Side-chain chemistry at the exposed strand of an SprT-like domain

An exposed β-strand poses a particular chemical problem. Its backbone offers hydrogen bonds that almost any sequence could accept, so a specific partner must also suit the side chains around it. In the target studied here, an SprT-like domain-containing protein from Alphaproteobacteria, those surroundings mixed aromatic rings, histidines and charges of both signs. The binder was a 74-residue minibinder. Nothing was tested at the bench, and all structures and effects on binding were computed.

The target sequence was: MTPAKLVASLPESIRVGPHSIAIHAMDSRQAAEGRCYGFFSSIENRISIDGDMATLSRVCDTFLHEVTHAIWWAYGIEVGDCEERVVSIMGTAWTQVYRDNPWLLDWLKKALK

The starting design was: MIDVFPKDRNPELVLEAIERLFRKYAAEARRLSFTVPVESEELARRLERFVAQYPGWRLLVESAGGEMYFTIYR

Predicted structure:
Amino acid sequence: MTPAKLVASLPESIRVGPHSIAIHAMDSRQAAEGRCYGFFSSIENRISIDGDMATLSRVCDTFLHEVTHAIWWAYGIEVGDCEERVVSIMGTAWTQVYRDNPWLLDWLKKALK
Amino acid sequence: MIDVFPKDRNPELVLEAIERLFRKYAAEARRLSFTVPVESEELARRLERFVAQYPGWRLLVESAGGEMYFTIYR
């Protein structure tokens, strides 16, 4: 499993709460222009991931990072919320994300080899 | 909401990218976040001055482990 193959194995979308968020692998031009590992936009309803990262760990870290931001947005976590509110919502949200996206556990097994 | 995880370690390039993204999305987004792989007090000060030009917008800055975390929000 290579990092590029791991990114390519992501499905077209991920369900986060009521939203079906598009997943886009950035090609060489898009990744060079963006100069970023990952990008989440609630405006474009999209998570974009650099398709040419150096390691499986960077791919996994980056994807989960962007999904976590999508959860914050979709479940209404605000700047300044207390720790217990954030933790409670995150527990609920990740449970639902795993239930709504059965492919995700298999994908993580590949990413963590 | 907009989140960007930049690759750049040059504070000048990071600042320029954040300013560009803010101007692009500020009309539609209520929150932009950035995880930056460099600690720079000068970057934080310059970003504070930049955000201060936009009424209603605030900046939260945190640092840990050689990284900085910026949240620009209203």

The binder's first strand ran along the target strand Y37 to S41, forming backbone hydrogen bonds from target R35 to S42. Beside it lay a target helix carrying H65, E66, H69 and W73, followed by a loop containing I77, E78 and V79. Each step made one substitution in the current lead, the best design up to that point, and was compared with it.

The first step, K7V, appeared in the model to compromise binding. Binder K7, in the loop after the first strand, had packed against target R35, C36, Y37 and D50 and formed a salt bridge with D50. Valine kept the backbone hydrogen bond to R35 and most of the packing, but was too short to reach D50 and had no charge to offer it. The lost ion pair was the likely cost, and lysine was retained.

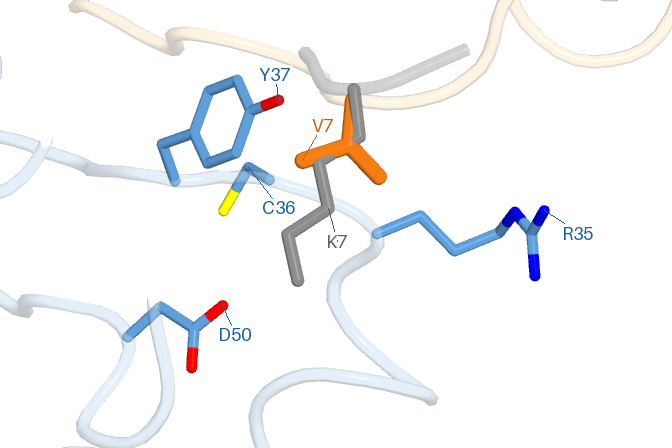
K7V beside target R35, C36, Y37 and D50, with the old side chain in gray, the new one in orange and target residues in blue. Throughout, dashed lines are the polar contacts of just the one model drawn; some don't hold up in repeat predictions, and the text doesn't count them.

After D3T, the binder was predicted to hold the target far more loosely than the current lead did. Binder D3, in the first strand, had hydrogen-bonded to both target H65 and H69, despite lying near the like charge of E66. Threonine removed that repulsion, bonded to E66 and the F40 backbone, and packed against F40 and H69. However, both histidine bonds disappeared, as did the packing of binder M1 on F40. The new contacts seemed a poor exchange, and D3 stayed.

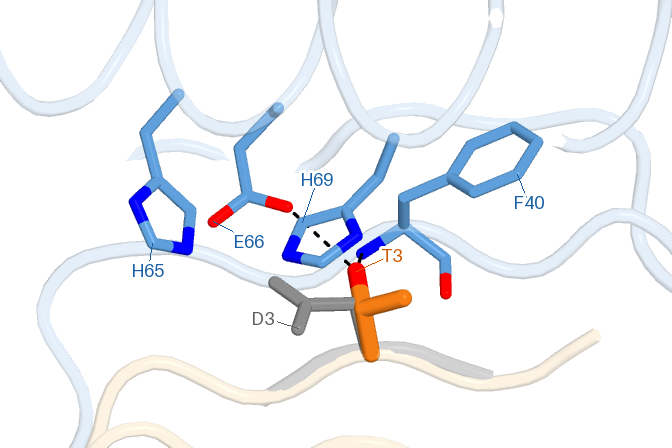
D3T with target F40, H65, E66 and H69.

S33E, in the binder's second strand, rendered it much less potent in the prediction. Serine had only grazed target H69, whereas glutamate packed against it and hydrogen-bonded to it, and binder T35 gained contact with H65. These gains did not explain the result. A second carboxylate may have been unwelcome at a histidine already engaged by binder D3, and the substitution was discarded.

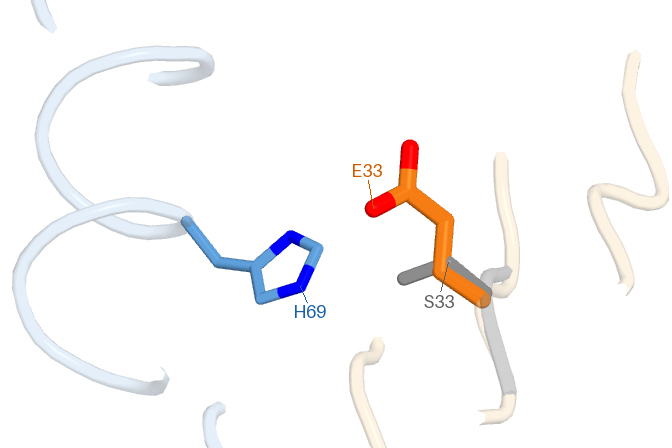
Binder substitution S33E next to target H69.

The main computed effect of D8K was to weaken the interaction. Binder D8, a loop residue, had formed a salt bridge with target R35, and lysine found no lasting contact in its place. Reversing the charge removed an attraction and may have added repulsion from the arginine, so aspartate was kept.

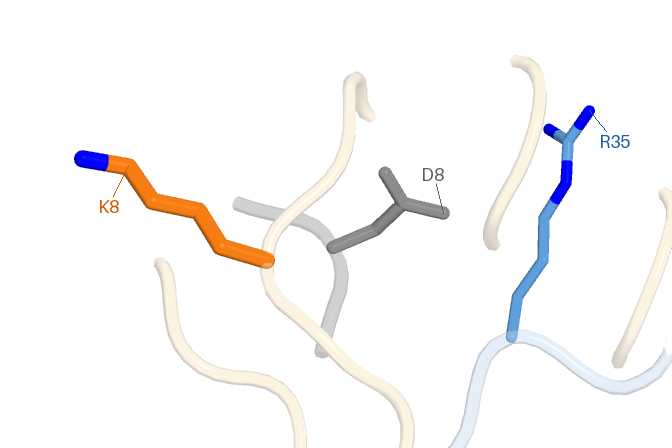
D8K and target R35.

According to the model, S33V impaired binding. Valine turned the binder serine's glancing contact with target H69 into proper packing, but gave up the hydroxyl group. A wholly nonpolar side chain may have been ill suited to this polar neighbourhood, although the contacts themselves showed no penalty. The lead was unchanged.

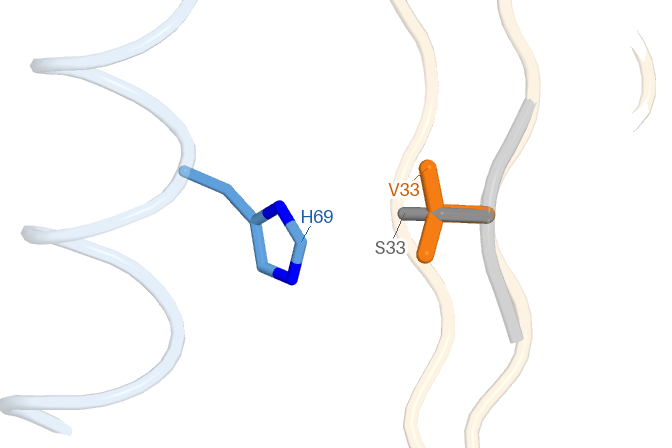
Binder substitution S33V alongside target H69.

With Y73G, the binder's predicted grip was looser than that of the current lead. Binder Y73, in the fourth strand, had rested against target V79, and glycine left no side chain to do so. Glycine is also a poor strand former, so the cost may have arisen partly within the binder's own sheet. Tyrosine remained.

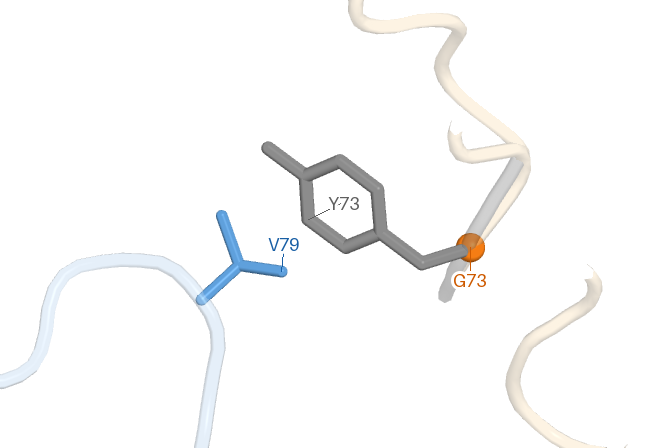
Y73G and target V79.

D3L made the binder far less potent by the model's estimate. Leucine preserved the backbone bond to target F40 and packed against F40 and H69, but could not hydrogen-bond to either histidine. Elsewhere, binder L13 and R31 gained contacts with target R35 and W72 respectively, while binder M1 lost H69 and F5 lost G38. As with threonine, added packing apparently could not replace the histidine bonds, and the substitution was dropped.

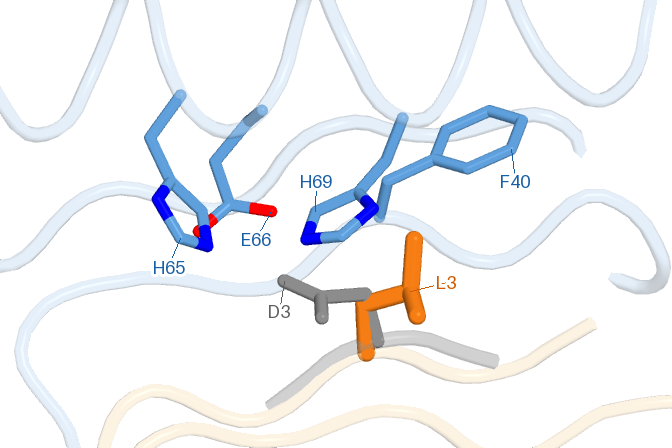
D3L among target F40, H65, E66 and H69.

The notable point about Y73V was that it left the predicted interaction about as it was. Valine scarcely reached target V79, and binder F5 lost its packing on H65. Close contact with V79 therefore seemed dispensable, which suggested that glycine had suffered from its flexibility or its complete lack of a side chain. With no gain, the lead kept tyrosine.

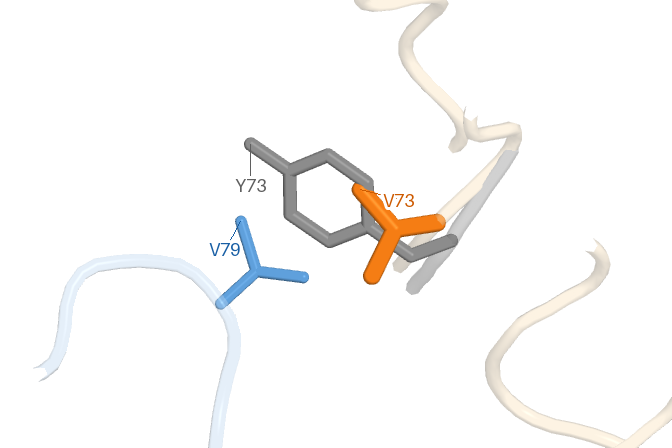
Y73V and target V79.

In the calculation, D3E appeared to reduce binding. Glutamate retained the charge, the hydrogen bond to target H65 and the packing on H69, and still lay near E66, but its longer side chain no longer bonded to H69. The penalty was smaller than for threonine or leucine, consistent with one histidine bond being better than none and two being better still. Aspartate was again retained.

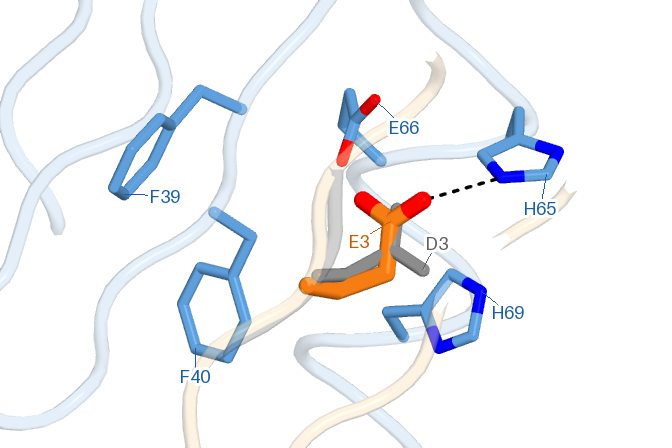
D3E with target F39, F40, H65, E66 and H69.

Following M1Q, the binder was expected to hold on less firmly than the current lead. Its N-terminal methionine had lain against target F40, H69 and W73. Glutamine kept the W73 contact and the backbone bonds to S42 and added a bond to the H69 backbone, but no longer packed on F40 or H69. Binder D3 also gained contact with F40, moved away from E66 and lost its bond to H65. The three rings probably preferred a flexible nonpolar partner, and M1 stayed.

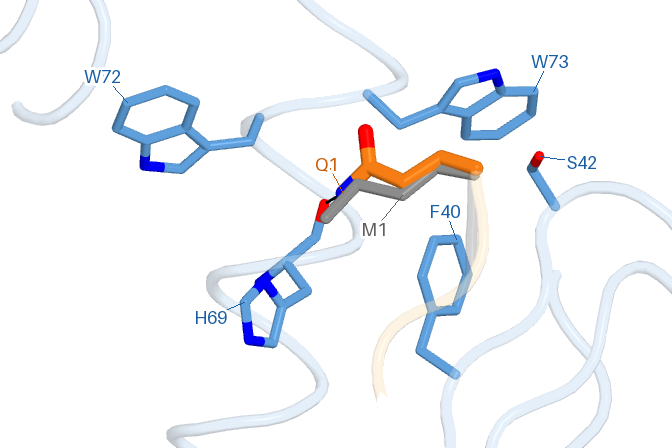
M1Q near target F40, S42, H69, W72 and W73.

S33T yielded a binder predicted to be more potent than the current lead. Threonine packed against target H69, which serine had only brushed. Since valine and glutamate had also done so and fared worse, packing alone was not the explanation. Threonine perhaps succeeded by combining a compact, branched, strand-favoring shape with serine's hydroxyl, though no hydrogen bond to the target was seen. This design became the current lead.

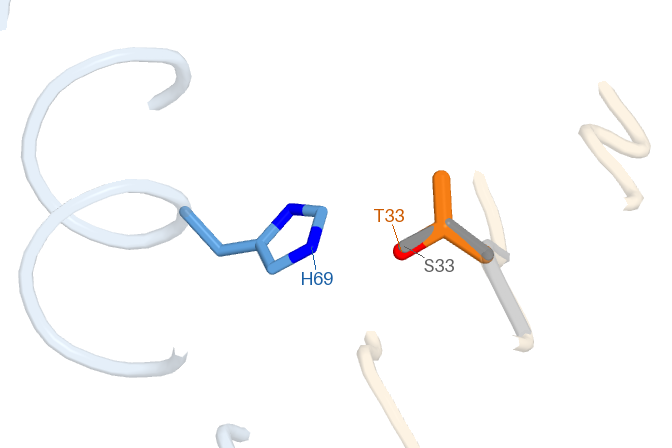
Binder substitution S33T beside target H69.

The chief consequence of V4A was a stronger computed interaction. Binder V4, in the first strand, had packed against target C36 and F39, whereas alanine only skimmed C36, G38 and F39. The contacts gave no direct reason for the gain, but a smaller side chain may have let the paired strands settle together more easily. A4 was carried forward with T33.

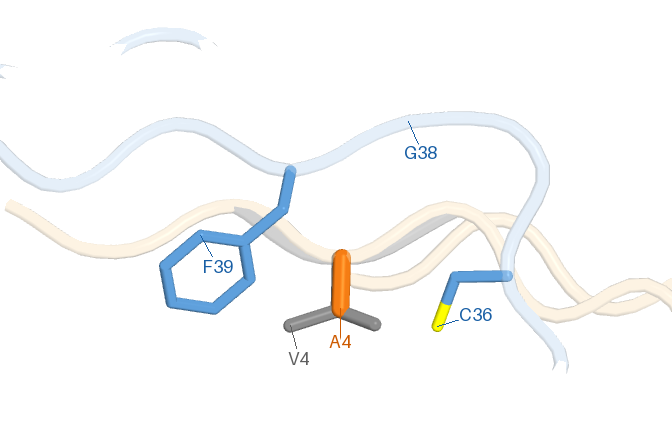
V4A facing target C36, G38 and F39.

As modelled, Y73F appeared to be neutral. Phenylalanine lay against target V79 just as the binder's tyrosine had, implying that the phenolic hydroxyl contributed little. The substitution was not adopted.

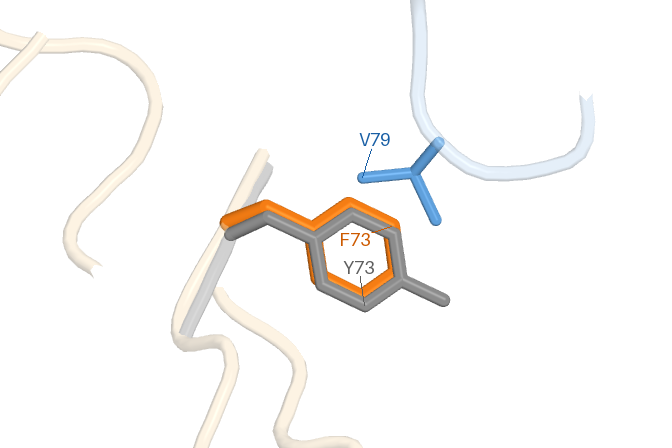
Y73F and target V79.

After R30T, the predicted hold on the target was about as tight as before. In the current lead, binder loop residue R30 formed a salt bridge with target E78, and threonine made no persistent contact. Unlike the pairs at binder positions 7 and 8, this one seemed to be worth little, possibly because water competed well for both charges. The lead kept arginine.

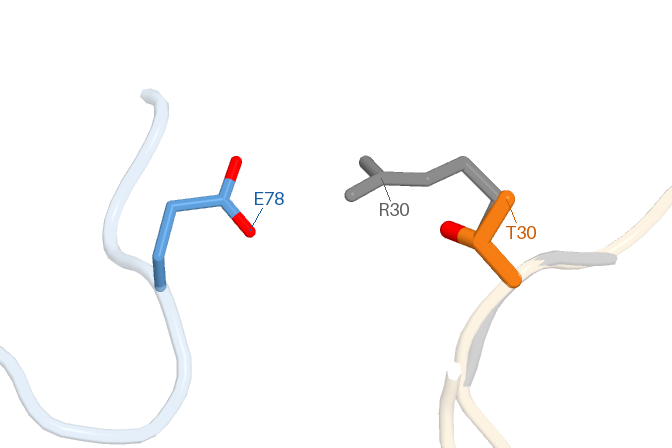
R30T and target E78.

F5I raised the binder's predicted potency above that of the current lead. Binder F5, in the first strand, had packed against target Y37, G38 and H65. Isoleucine kept the backbone hydrogen bonds to Y37 and G38 and the packing on Y37 and H65, giving up only the packing on G38. A smaller aliphatic group may have fitted between the target's strand and helix more comfortably than a rigid ring. I5 joined A4 and T33 in the new lead.

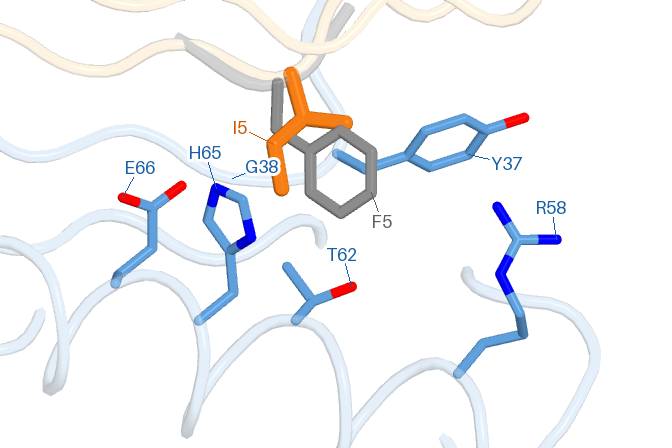
F5I amid target Y37, G38, R58, T62, H65 and E66.

I5L, for its part, left the computed interaction essentially unaltered. Leucine maintained both backbone bonds and the contact with target H65, while exchanging packing on Y37 for packing on G38. The similar performance of the two isomers suggested that size and aliphatic character mattered more than the branch point. Isoleucine remained in the lead.

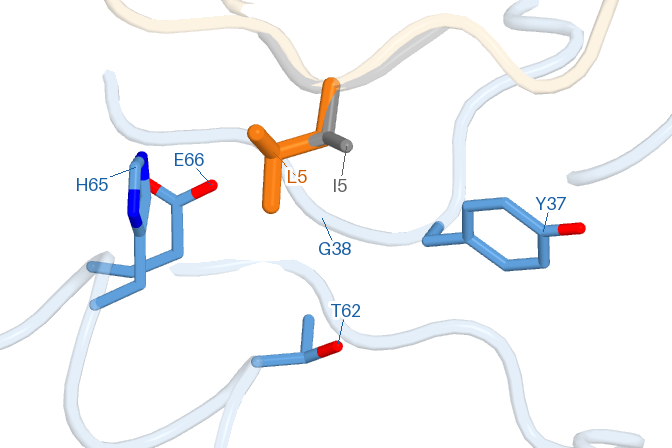
I5L with target Y37, G38, T62, H65 and E66.

By the model's account, R20M had no evident effect on binding. Binder R20, in the first helix, had made only marginal contact with target A32 and E33, and methionine grazed A32 alone. The arginine had formed no salt bridge there, so removing its charge presumably cost little. The lead did not change.

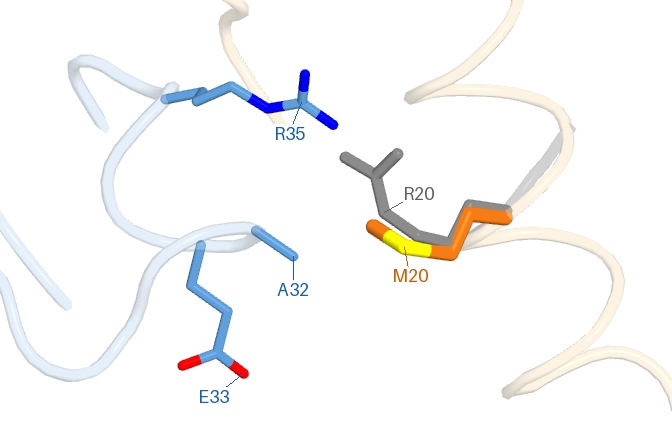
R20M near target A32, E33 and R35.

With L60V, the binder was predicted to hold the target about as firmly as the current lead did. Binder L60, in the third strand, had just reached target V79, and the shorter valine lost that touch. So faint a contact apparently added little, and leucine was left in place.

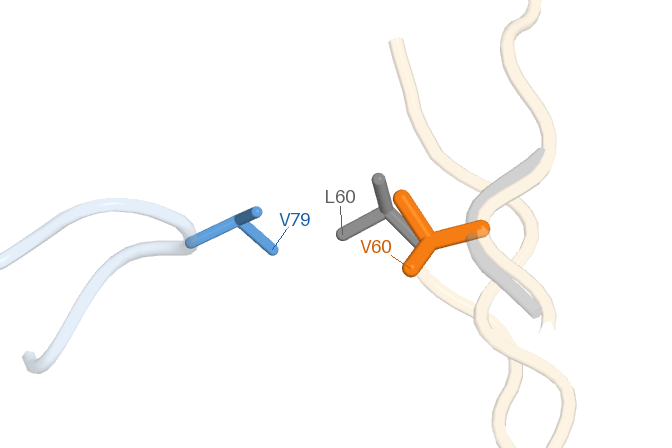
L60V and target V79.

The best design overall thus combined V4A, F5I and S33T. It was predicted to bind far better than the starting design, and its interface was modelled with confidence.

Its sequence was: MIDAIPKDRNPELVLEAIERLFRKYAAEARRLTFTVPVESEELARRLERFVAQYPGWRLLVESAGGEMYFTIYR

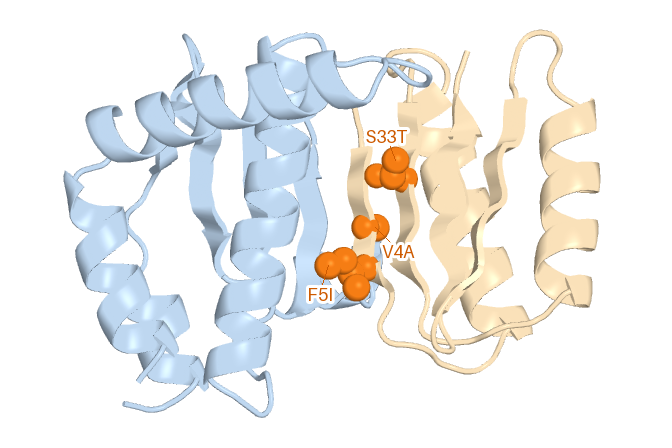
The final complex, with the target in pale blue, the binder in pale orange and the side chains that differ from the start as orange spheres.

Taken together, the predictions favored a binder that paired its backbone with the target's exposed strand and placed closely sized side chains along it. Binder position 3 called for aspartate, bonding to both target H65 and H69, and position 1 for methionine against target F40, H69 and W73. Alanine was preferred to valine at position 4, and isoleucine or leucine to phenylalanine at position 5. Lysine at 7 and aspartate at 8 complemented target D50 and R35, while threonine was the best residue tried at position 33, beside target H69. Binder I2, Y25, E28 and R31 also met the target, but their preferences went untested.

Positions 20, 30 and 60 tolerated the substitutions tried, and position 73 accepted an aromatic residue or valine. The predictions argued against glycine at 73, a polar amide at 1, loss or reversal of the charges at 7 and 8, and valine at 33. Above all, they disfavored giving up the histidine bonds at position 3 or placing a glutamate at position 33.